# Reading an antibody interface one swap at a time

The starting design is an antibody Fv modelled against a self-protective colicin-like immunity protein from Paenibacillaceae. It sits on a largely helical face of the target, with VH making most of the contacts.

Target sequence, possibly one domain of the protein: MGERSPKDRLYWLLQLLKNNQINLSVFCDEFHITYDHDLEYDSLTAEEDKLFEELARTASRFSENADDHFMYPNVYTTSEEILKITSNIFNKLNIV

Starting design: VH: QVQLQESGPGLVKPSETLSLTCTVSGFSVNIFFWHWVRQAPGKGLEWLGVIYPRGSTTYNTPFTSRLTISVDTSKNQFSLKLSSVTAADTAVYYCARSEFKAFDHWGQGTLVTVSS VL: EIVLTQSPDFQSVTPKEKVTITCRASQSVSRNLHWYQQKPDQSPKLLIKHASELQSGIPSRFSGSGSGTDFTLTINSLEAEDAATYYCQQGKNGIYTFGQGTKLEIK

Predicted structure:
């Protein structure tokens, strides 16, 4: 079952995150790569595209490494930023 | 303040390997997608290939047998090797970063001449 | 492979006039069509991303439109500094191609 469509894979990753079944760093990498590389953007509604683009952009800059945040200030995003954005998506798209 | 800078020999003999390095500053090479693009004198832009954060690559079809793109995270660099070069490989070589398929940052470019 | 065909190949233009450059893709690229400006001996510079999104720092006289296969770059009041070669580009399925370029010169 590794052959989900890119859109189905984005929803699957969101479900895993909501249910604490995926590491946050792995979630960010996979969400970003799926959105940036694999996705056919016209498969999304305008709302989905806006929400997923914001998350993909933020996820691409995610780091839990304090040295990254120190060396490149104002470049990386934090766990709190990702969780805030994903919580909004869970609510708006009714992720179960 | 993301900056990319190409470096490497400007002259390469036919049949040898062209080798270039892109040094990235202001951002980690472990994030985003990193590309090589070239432009033969007086010609258009030609995409060569991309390397992804996990080290996998995709190459433009004509180059799959000759091109290797790699990353050195300790130096914050990524590199190009193009084997078995001919005069047709003479070009300005650019490194570039993409986000959502757009090339938002480019190096200055370096001319590589393939000549006997 | 997705081929991008630009029109015209070359245009001689008068300052302050409106200039339109088109790019046609051989297959749909949705909104993933991007425009670059390249001046002699310089690197390409991103102008418009995702068909219509103006890149930060680019003058508002530049705009883009289109979706799918037909795209347009517009310069609404040409400045002398806009003399350059313009390229469209797409990256569907991780395979990237450029249009052949459109050279603009000032009359």
């Amino acid at each position: 079952m590794g052959e989900r469509s890119p859109k189905d894979r984005l929803y699957w990753l969101l479900q895993l995150l909501k249910n604490n079944q995926i590491n946050l760093s792995v979630f960010c990498d996979e969400f970003h790569i799926t959105y940036d590389h694999d996705l056919e953007y016209d498969s999304l509604t305008a709302e989905e595209d806006k929400l997923f683009e914001e998350l993909a952009r933020t996820a691409s800059r995610f780091s839990e490494n304090a040295d990254d945040h120190f060396m490149y200030p104002n470049v990386y995003t934090t766990s709190e930023e990702i969780l805030k954005i994903t919580s909004n998506i869970f609510n708006k798209l009714n992720i179960v | 303040q993301v900056q990319l800078q190409e470096s490497g020999p400007g002259l390469v003999k036919p049949s040898e390997t062209l080798s270039l390095t892109c040094t990235v500053s202001g951002f980690s090479v472990n994030i985003f997608f990193w590309h090589w693009v070239r432009q033969a004198p007086g010609k258009g832009l030609e995409w060569l290939g991309v390397i992804y954060p996990r080290g996998s690559t995709t190459y433009n079809t004509p180059f799959t047998s000759r091109l290797t793109i790699s990353v050195d995270t300790s130096k914050n660099q990524f590199s190009l090797k193009l084997s078995s070069v001919t005069a047709a490989d003479t070009a300005v070589y650019y490194c570039a970063r993409s986000e959502f398929k757009a090339f938002d940052h480019w190096g200055q470019g370096t001319l590589v001449t393939v000549s006997s | 492979e997705i081929v991008l065909t630009q029109s015209p190949d070359f245009q001689s233009v008068t300052p302050k006039e409106k200039v339109t450059i088109t790019c046609r893709a051989s297959q749909s690229v949705s909104r993933n069509l991007h425009w670059y400006q390249q001046k002699p001996d310089q690197s390409p510079k991103l102008l418009i991303k995702h068909a219509s999104e103006l890149q930060s720092g680019i003058p508002s006289r530049f705009s883009g439109s289109g979706s799918g296969t037909d795209f347009t770059l517009t310069i609404n009041s040409l400045e002398a500094e806009d003399a350059a070669t313009y390229y469209c580009q797409q990256g569907k399925n991780g395979i990237y191609t450029f249009g052949q370029g459109t050279k603009l010169e000032i009359k």

Numbering runs sequentially along each chain and follows no antibody scheme. Binder residues carry VH or VL, and residues without a chain label belong to the target.

At the centre, VH F100 lies among Y35, D36, E53, A56 and R57. Its neighbour VH E99 pairs with R57 and R61, while VH K101 hydrogen-bonds to the target's backbone. VH F33 covers the patch around I33 and H37, other CDR-H1 residues reach the loop bearing V75 and Y76, and VL meets Y41 and D49.

All structures and binding effects here are inferred by computation, and none has been measured. Each step makes one or two swaps in the working design, meaning the best so far, and is judged against it.

## 1. VH S28L and VH F32D

Both positions lie in CDR-H1. VH S28 only grazes Y72 and Y76, while VH F32 rests against S60 and R61. The predicted verdict on this pair is a large loss, so the starting design stays.

The leucine makes fuller contact with both tyrosines, but the aspartate hardly reaches R61. A charge with no good partner may be costly here, although the two effects cannot be separated.

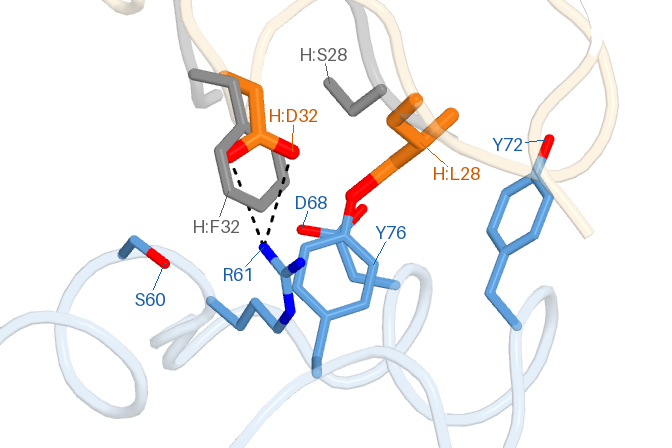
VH S28L and VH F32D near S60, R61, Y72 and Y76, with old side chains gray, new ones orange and target residues blue. The close-ups each come from a single predicted structure, whose polar contacts are dashed; the discussion ignores those that don't recur across predictions.

## 2. VH F100W and VL N32Y

VH F100, in CDR-H3, fills the central site and hydrogen-bonds through its backbone to D36. VL N32, in CDR-L1, leans on Y41. Enlarging both is likely a major setback, and neither swap is kept.

The variant has no reliable modelled position, so its contacts cannot be read. Crowding by either larger side chain is one possibility.

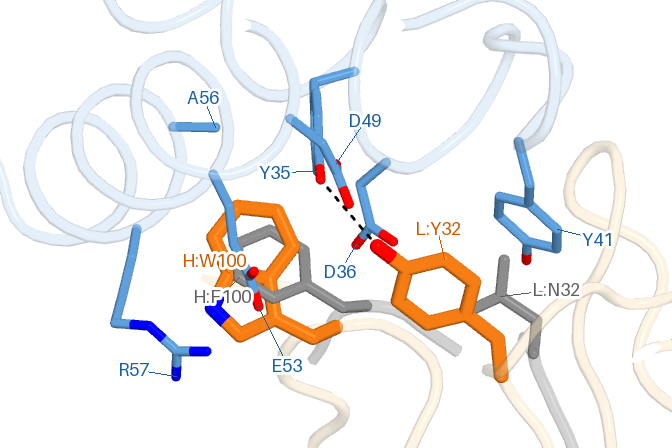
VH F100W and VL N32Y with Y35, D36, Y41, A56 and R57.

## 3. VH F100H and VL S30W

The central phenylalanine becomes a smaller, more polar ring, and VL S30, which brushes D42, becomes tryptophan. Our calculations indicate that these swaps strongly disfavor complex formation, so both are dropped.

Again no dependable arrangement emerges. Histidine may be a poor substitute for a nonpolar ring, but the tryptophan could also be responsible.

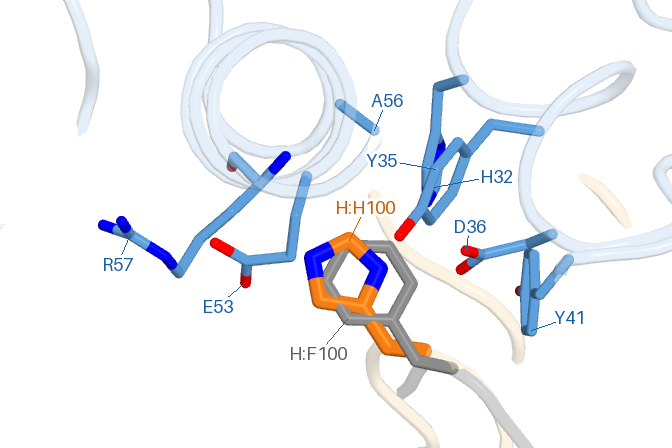
VH F100H among Y35, D36, E53, A56 and R57.

## 4. VH E99R and VL G94K

VH E99, in CDR-H3, forms salt bridges with R57 and R61. VL G94, in CDR-L3, makes glancing contact with H37. With both swaps in place, the target is predicted to be engaged far worse than by the working design, which stands.

The binder's placement is too uncertain to show contacts. Chemically, reversing the charge at VH position 99 would set an arginine against two others, so repulsion is a reasonable suspect.

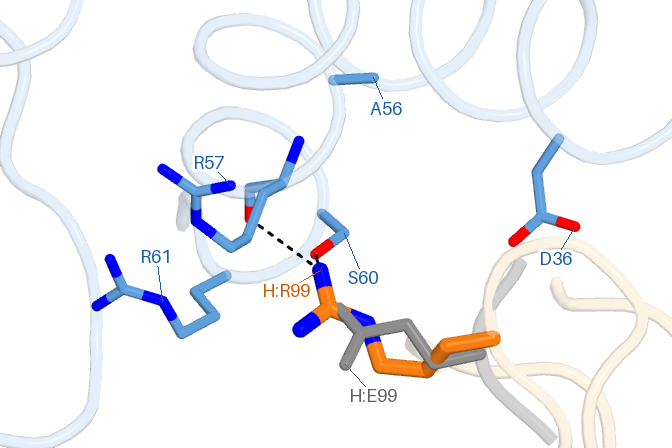
VH E99R beside R57, S60 and R61.

## 5. VH P53L and VH K101R

VH P53, in CDR-H2, has no consistent contact with the target. VH K101, in CDR-H3, hydrogen-bonds to the backbone of D36 and H37. The computed verdict is a gain, and both swaps enter the working design.

VH L53 now lies against D29 and I33, and VH Y52 also meets I33. VH R101 bonds to the backbone of Y35, D36 and L39 while resting on Y41. Arginine's flat, branched tip can serve several carbonyls at once, and leucine offers nonpolar surface to I33. Either or both could explain the gain.

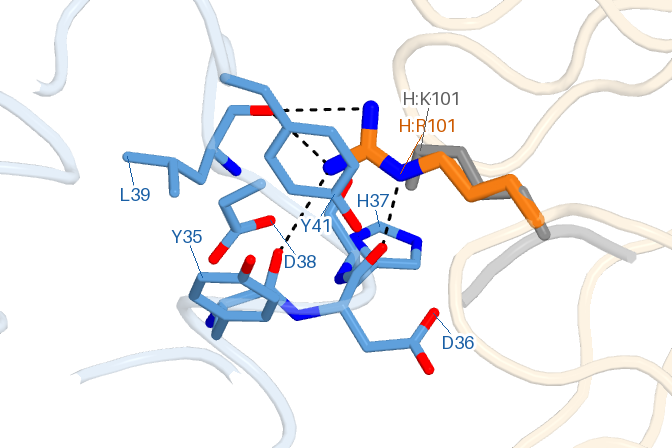
VH K101R with Y35, D36, H37, L39 and Y41.

## 6. VH R101T and VL N32F

This step replaces the backbone-binding arginine along with VL N32, its fellow contact on Y41. The combination is likely a severe setback and is set aside.

VL F32 still meets Y41, but VH T101 scarcely reaches D36 or Y41. Threonine is probably too short to supply the hydrogen bonds to the target's backbone.

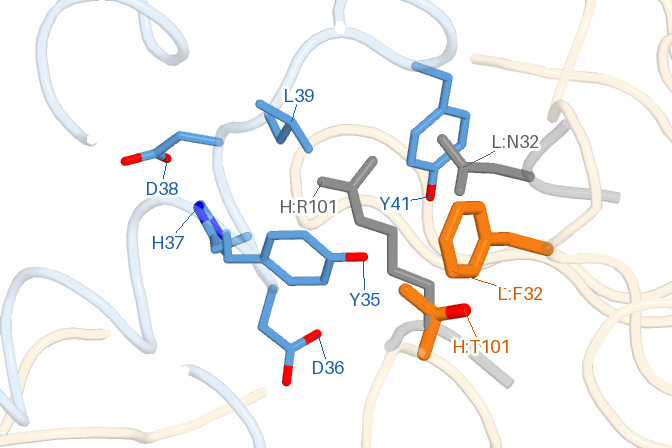
VH R101T and VL N32F near Y35, D36, L39 and Y41.

## 7. VH F27M and VL N93T

VH F27, in CDR-H1, sits against V75, and VL N93, in CDR-L3, skims H37. Calculations indicate that the pair is roughly neutral toward complex formation, so the working design is unchanged.

Methionine keeps the V75 contact, and threonine makes no lasting contact. This suggests that V75 accepts a nonpolar partner without requiring a ring.

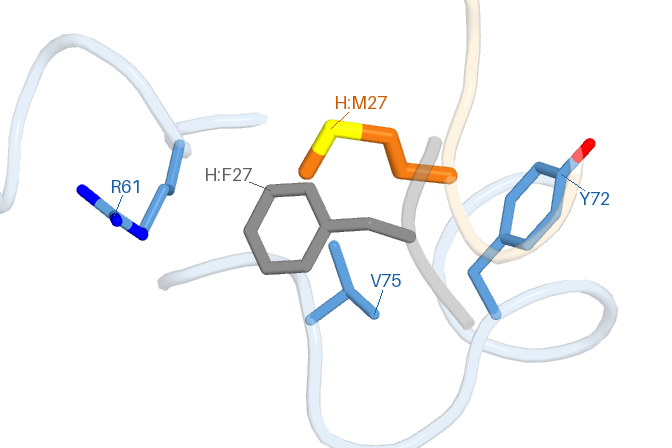
VH F27M beside R61, Y72 and V75.

## 8. VH R54D and VH R101W

In the working design, VH R54 of CDR-H2 forms a salt bridge with D29, while VH R101 holds the backbone near Y41. With both arginines replaced, modelled engagement is far worse, and the swaps are discarded.

No trustworthy complex is available to explain this. Aspartate would face the acidic D29 and E30, and tryptophan cannot reproduce arginine's spread of hydrogen bonds, so both may contribute.

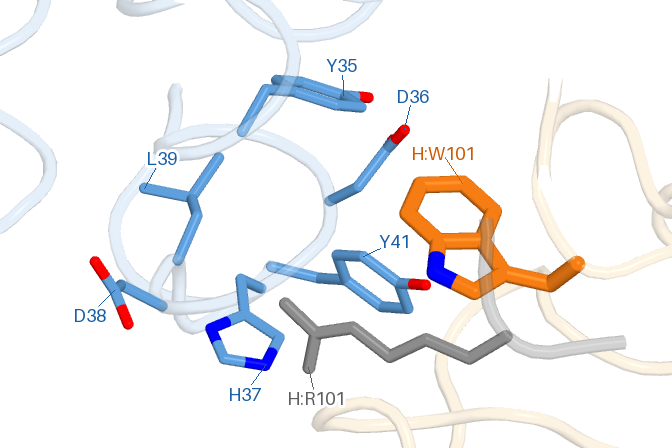
VH R101W with Y35, D36, L39 and Y41.

## 9. VH S28F and VH F33K

VH S28 now hydrogen-bonds to Y76. VH F33, also in CDR-H1, covers H32, I33, D36 and H37. The predicted verdict is a heavy loss, and neither swap carries forward.

VH K33 gains a salt bridge with D36 but gives up the ring's broad packing. VH F28 only grazes Y72, and VH I31, VH Y52 and VH L53 each lose contact surface. The new charge pair apparently cannot repay these losses.

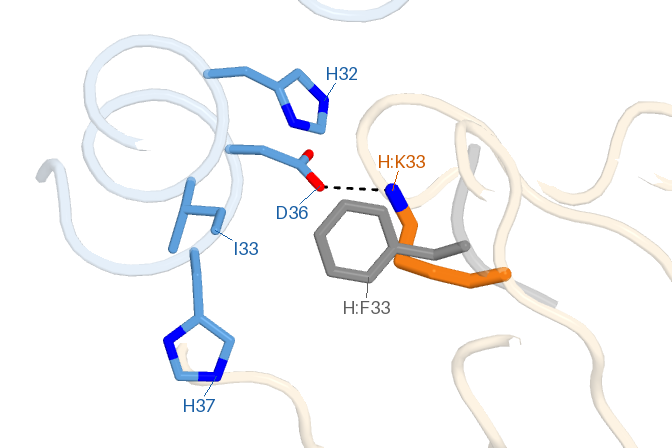
VH F33K facing H32, I33, D36 and H37.

## 10. VH F27D and VH F100Y

The ring against V75 becomes an acid, and the central ring between Y35 and R57 acquires a hydroxyl. Together they are likely a major setback, so both phenylalanines stay.

VH D27 trades V75 for a salt bridge with R61. VH Y100 retains Y35 and D36 and bonds to the backbone of R57, but no longer packs against E53, A56 or R57. At both sites polar contacts replace packing, which seems a poor exchange.

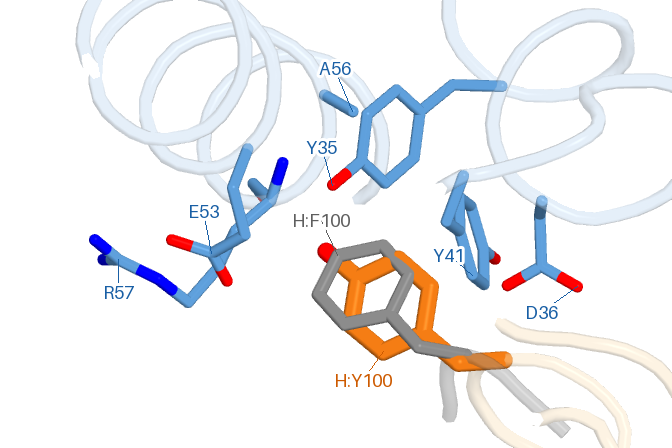
VH F100Y among Y35, D36, E53, A56 and R57.

## 11. VH F33K and VH R101Y

Here the ring over I33 and H37 becomes basic, while the arginine bonded to the backbone of Y35, D36 and L39 becomes aromatic. Our calculations indicate that this strongly disfavors the complex, and the working design holds.

The variant cannot be placed with any certainty. Both positions also changed in earlier unfavorable pairs, so either swap may matter.

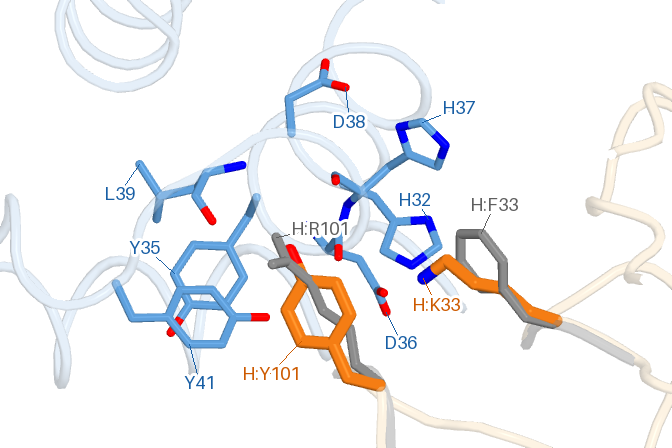
VH R101Y and VH F33K, overlaid on the earlier design's pose, near H32, D36, H37 and Y41.

## 12. VH F27E and VH F33R

Two CDR-H1 rings become charged, one lying on V75 and the other on H32, I33, D36 and H37. With these swaps in place, the target is expected to be engaged far less well, so neither is kept.

VH E27 makes only faint contact with Y72 and V75. VH R33 pairs with D36 and still touches H37, but leaves H32 and I33, and VH Y52 loses I33 too. Uncovering the nonpolar I33 and V75 is a plausible cost.

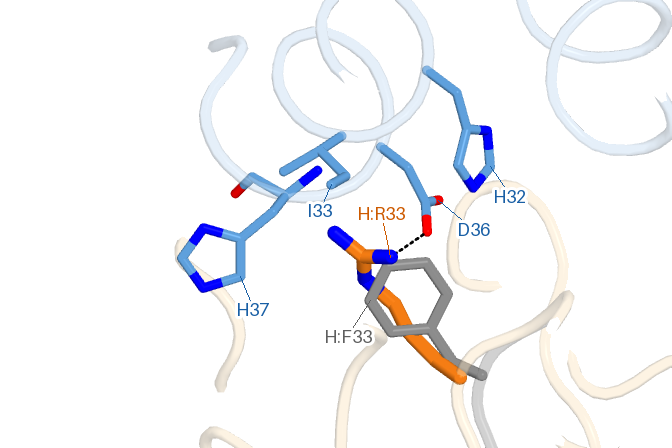
VH F33R facing H32, I33, D36 and H37.

## 13. VH F33H and VH R54K

VH F33, spanning the patch from H32 to H37, becomes a polar ring. VH R54, paired with D29, becomes lysine. The computed verdict is a loss, and both swaps are left behind.

Lysine preserves the D29 salt bridge, but histidine packs against H32 alone. VH L53 also loses I33, and VH R101 its bond to Y35. The reduced coverage points toward histidine as the cause, without isolating it.

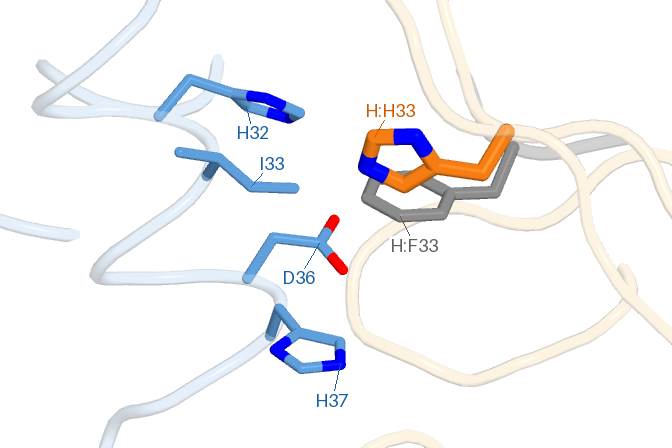
VH F33H with H32, I33, D36 and H37.

## 14. VH F100N

This single swap removes the ring that contacts Y35, D36, E53, A56 and R57. It is likely a setback, and phenylalanine is retained.

Asparagine keeps the backbone hydrogen bond to D36, but the packing disappears. Added contacts from VH R101 and VL S30 do not compensate. Since no other residue is swapped, this is the clearest evidence that the ring itself matters.

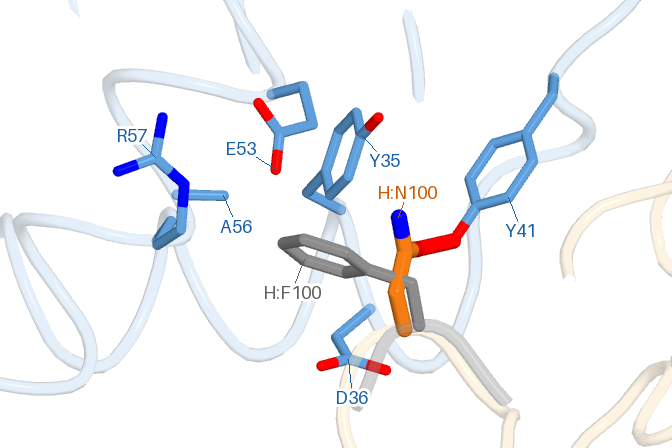
VH F100N among Y35, D36, E53, A56 and R57.

## 15. VH E99Y

The glutamate that pairs with R61 in the working design becomes a neutral aromatic residue. Calculations indicate that this strongly disfavors complex formation, so glutamate stays.

Tyrosine hydrogen-bonds to S60, but the salt bridge is gone. VH F32 also loses R61, and VH F100 loses E53. Together with step 4, this suggests that the basic patch needs a negative partner at this position.

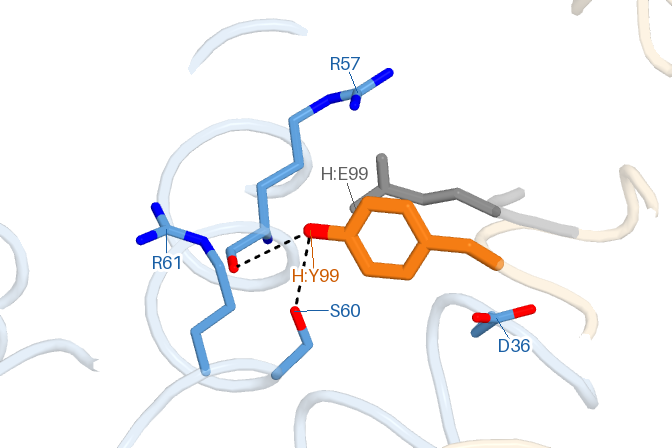
VH E99Y beside D36, R57, S60 and R61.

## 16. VH F32D and VL K92R

VH F32 rests on R61, and VL K92, in CDR-L3, forms a salt bridge with E40. With the pair in place, predicted engagement is worse than for the working design, which remains.

VL R92 keeps the E40 bridge and adds packing. VH D32 pairs with R61 but also comes close to D36. Repulsion from that acid may offset the attraction, a reminder to check every neighbour of a new charge.

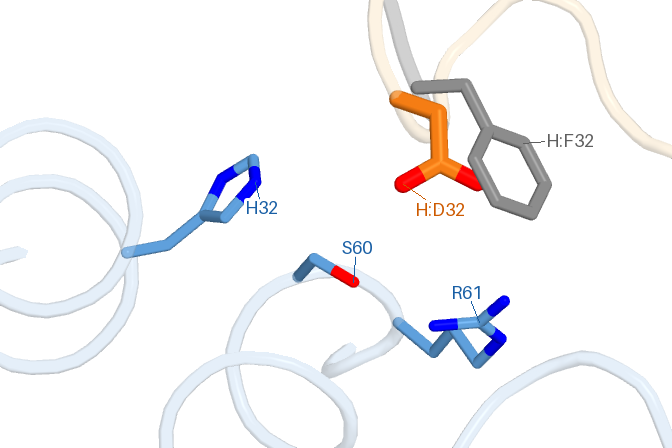
VH F32D near H32, S60 and R61.

## 17. VH I31Y and VH F32L

In CDR-H1, VH I31 contacts S60, R61 and Y76, and the adjacent VH F32 leans on R61. The predicted verdict is a gain, and both swaps join the working design.

VH Y31 hydrogen-bonds to S63 and D68 and lies against S63 and Y76. VH L32 only brushes H32, S60 and R61. Elsewhere, VH F27 reaches Y76 and VH R54 pairs with E30, though VH R101 loses its bond to Y35. Neither swap can take sole credit, but a ring at VH position 32 appears dispensable.

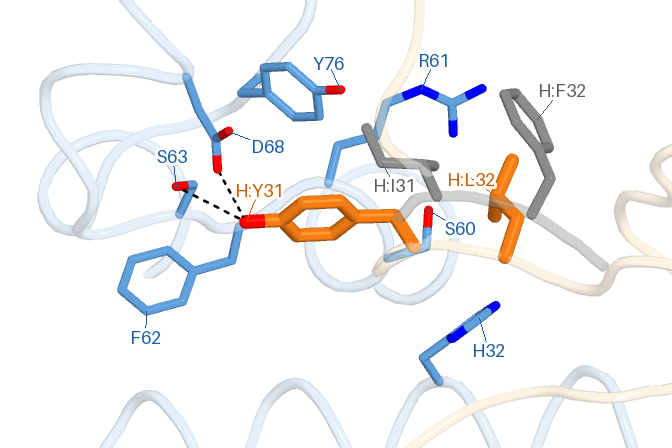
VH I31Y and VH F32L with S60, R61, S63, D68 and Y76.

## 18. VH Y31L

The new tyrosine, bonded to S63 and D68 and resting on Y76, becomes leucine. This is likely an improvement, and the swap is carried forward.

VH L31 gives up those hydrogen bonds and settles against R61 and Y76. VH S28 now packs against Y72 and Y76 and bonds to Y76 through its side chain instead of its backbone, while VH F27 loses Y76 and VH F33 loses H32. The contacts do not fully explain the gain, although leucine may let the loop sit more comfortably.

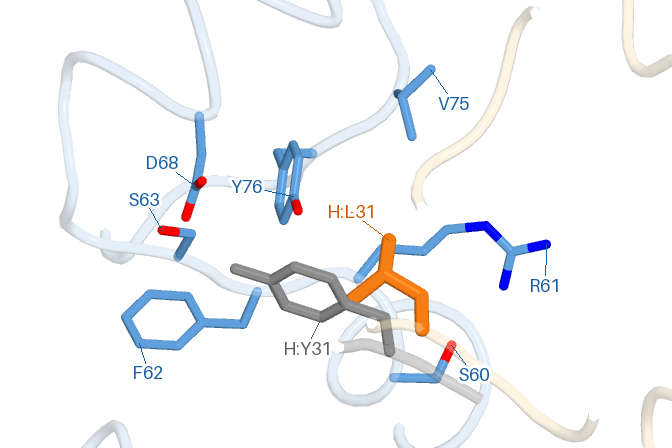
VH Y31L near R61, S63, D68 and Y76.

## What this target wants from a binder

The best design overall comes from step 18 and is predicted to bind far better than the start. It carries VH I31L, VH F32L, VH P53L and VH K101R, with VL unchanged.

Final design: VH: QVQLQESGPGLVKPSETLSLTCTVSGFSVNLLFWHWVRQAPGKGLEWLGVIYLRGSTTYNTPFTSRLTISVDTSKNQFSLKLSSVTAADTAVYYCARSEFRAFDHWGQGTLVTVSS VL: EIVLTQSPDFQSVTPKEKVTITCRASQSVSRNLHWYQQKPDQSPKLLIKHASELQSGIPSRFSGSGSGTDFTLTINSLEAEDAATYYCQQGKNGIYTFGQGTKLEIK

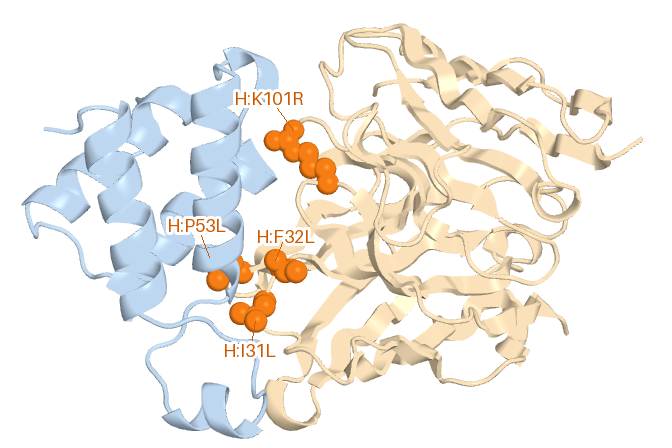
The whole final complex, with the target pale blue, the binder pale orange and side chains that differ from the start as orange spheres.

The predictions favor an interface centred on three adjacent CDR-H3 residues. VH E99 supplies an acid for R57 and R61, VH F100 a nonpolar ring between Y35 and R57, and VH R101 a long hydrogen-bond donor for the backbone of D36, H37 and L39. Single swaps support the first two, while the case for arginine rests on paired swaps.

Around this core, the favored design covers I33 with VH F33, VH Y52 and VH L53, and meets D29 and E30 with the positive VH R54. Toward V75 and Y76, the predictions favor nonpolar side chains at VH positions 27, 31 and 32, with leucine preferred to tyrosine at 31, alongside the small, hydrogen-bonding VH S28.

They argue against acids at VH positions 27 and 32, basic or polar replacements for VH F33, loss of the charge on VH E99, larger or more polar substitutes for VH F100, and short or aromatic residues at VH position 101. Most of these warnings come from paired swaps, but one pattern recurs: on this surface, a new salt bridge or hydrogen bond is seldom predicted to repay the packing it displaces.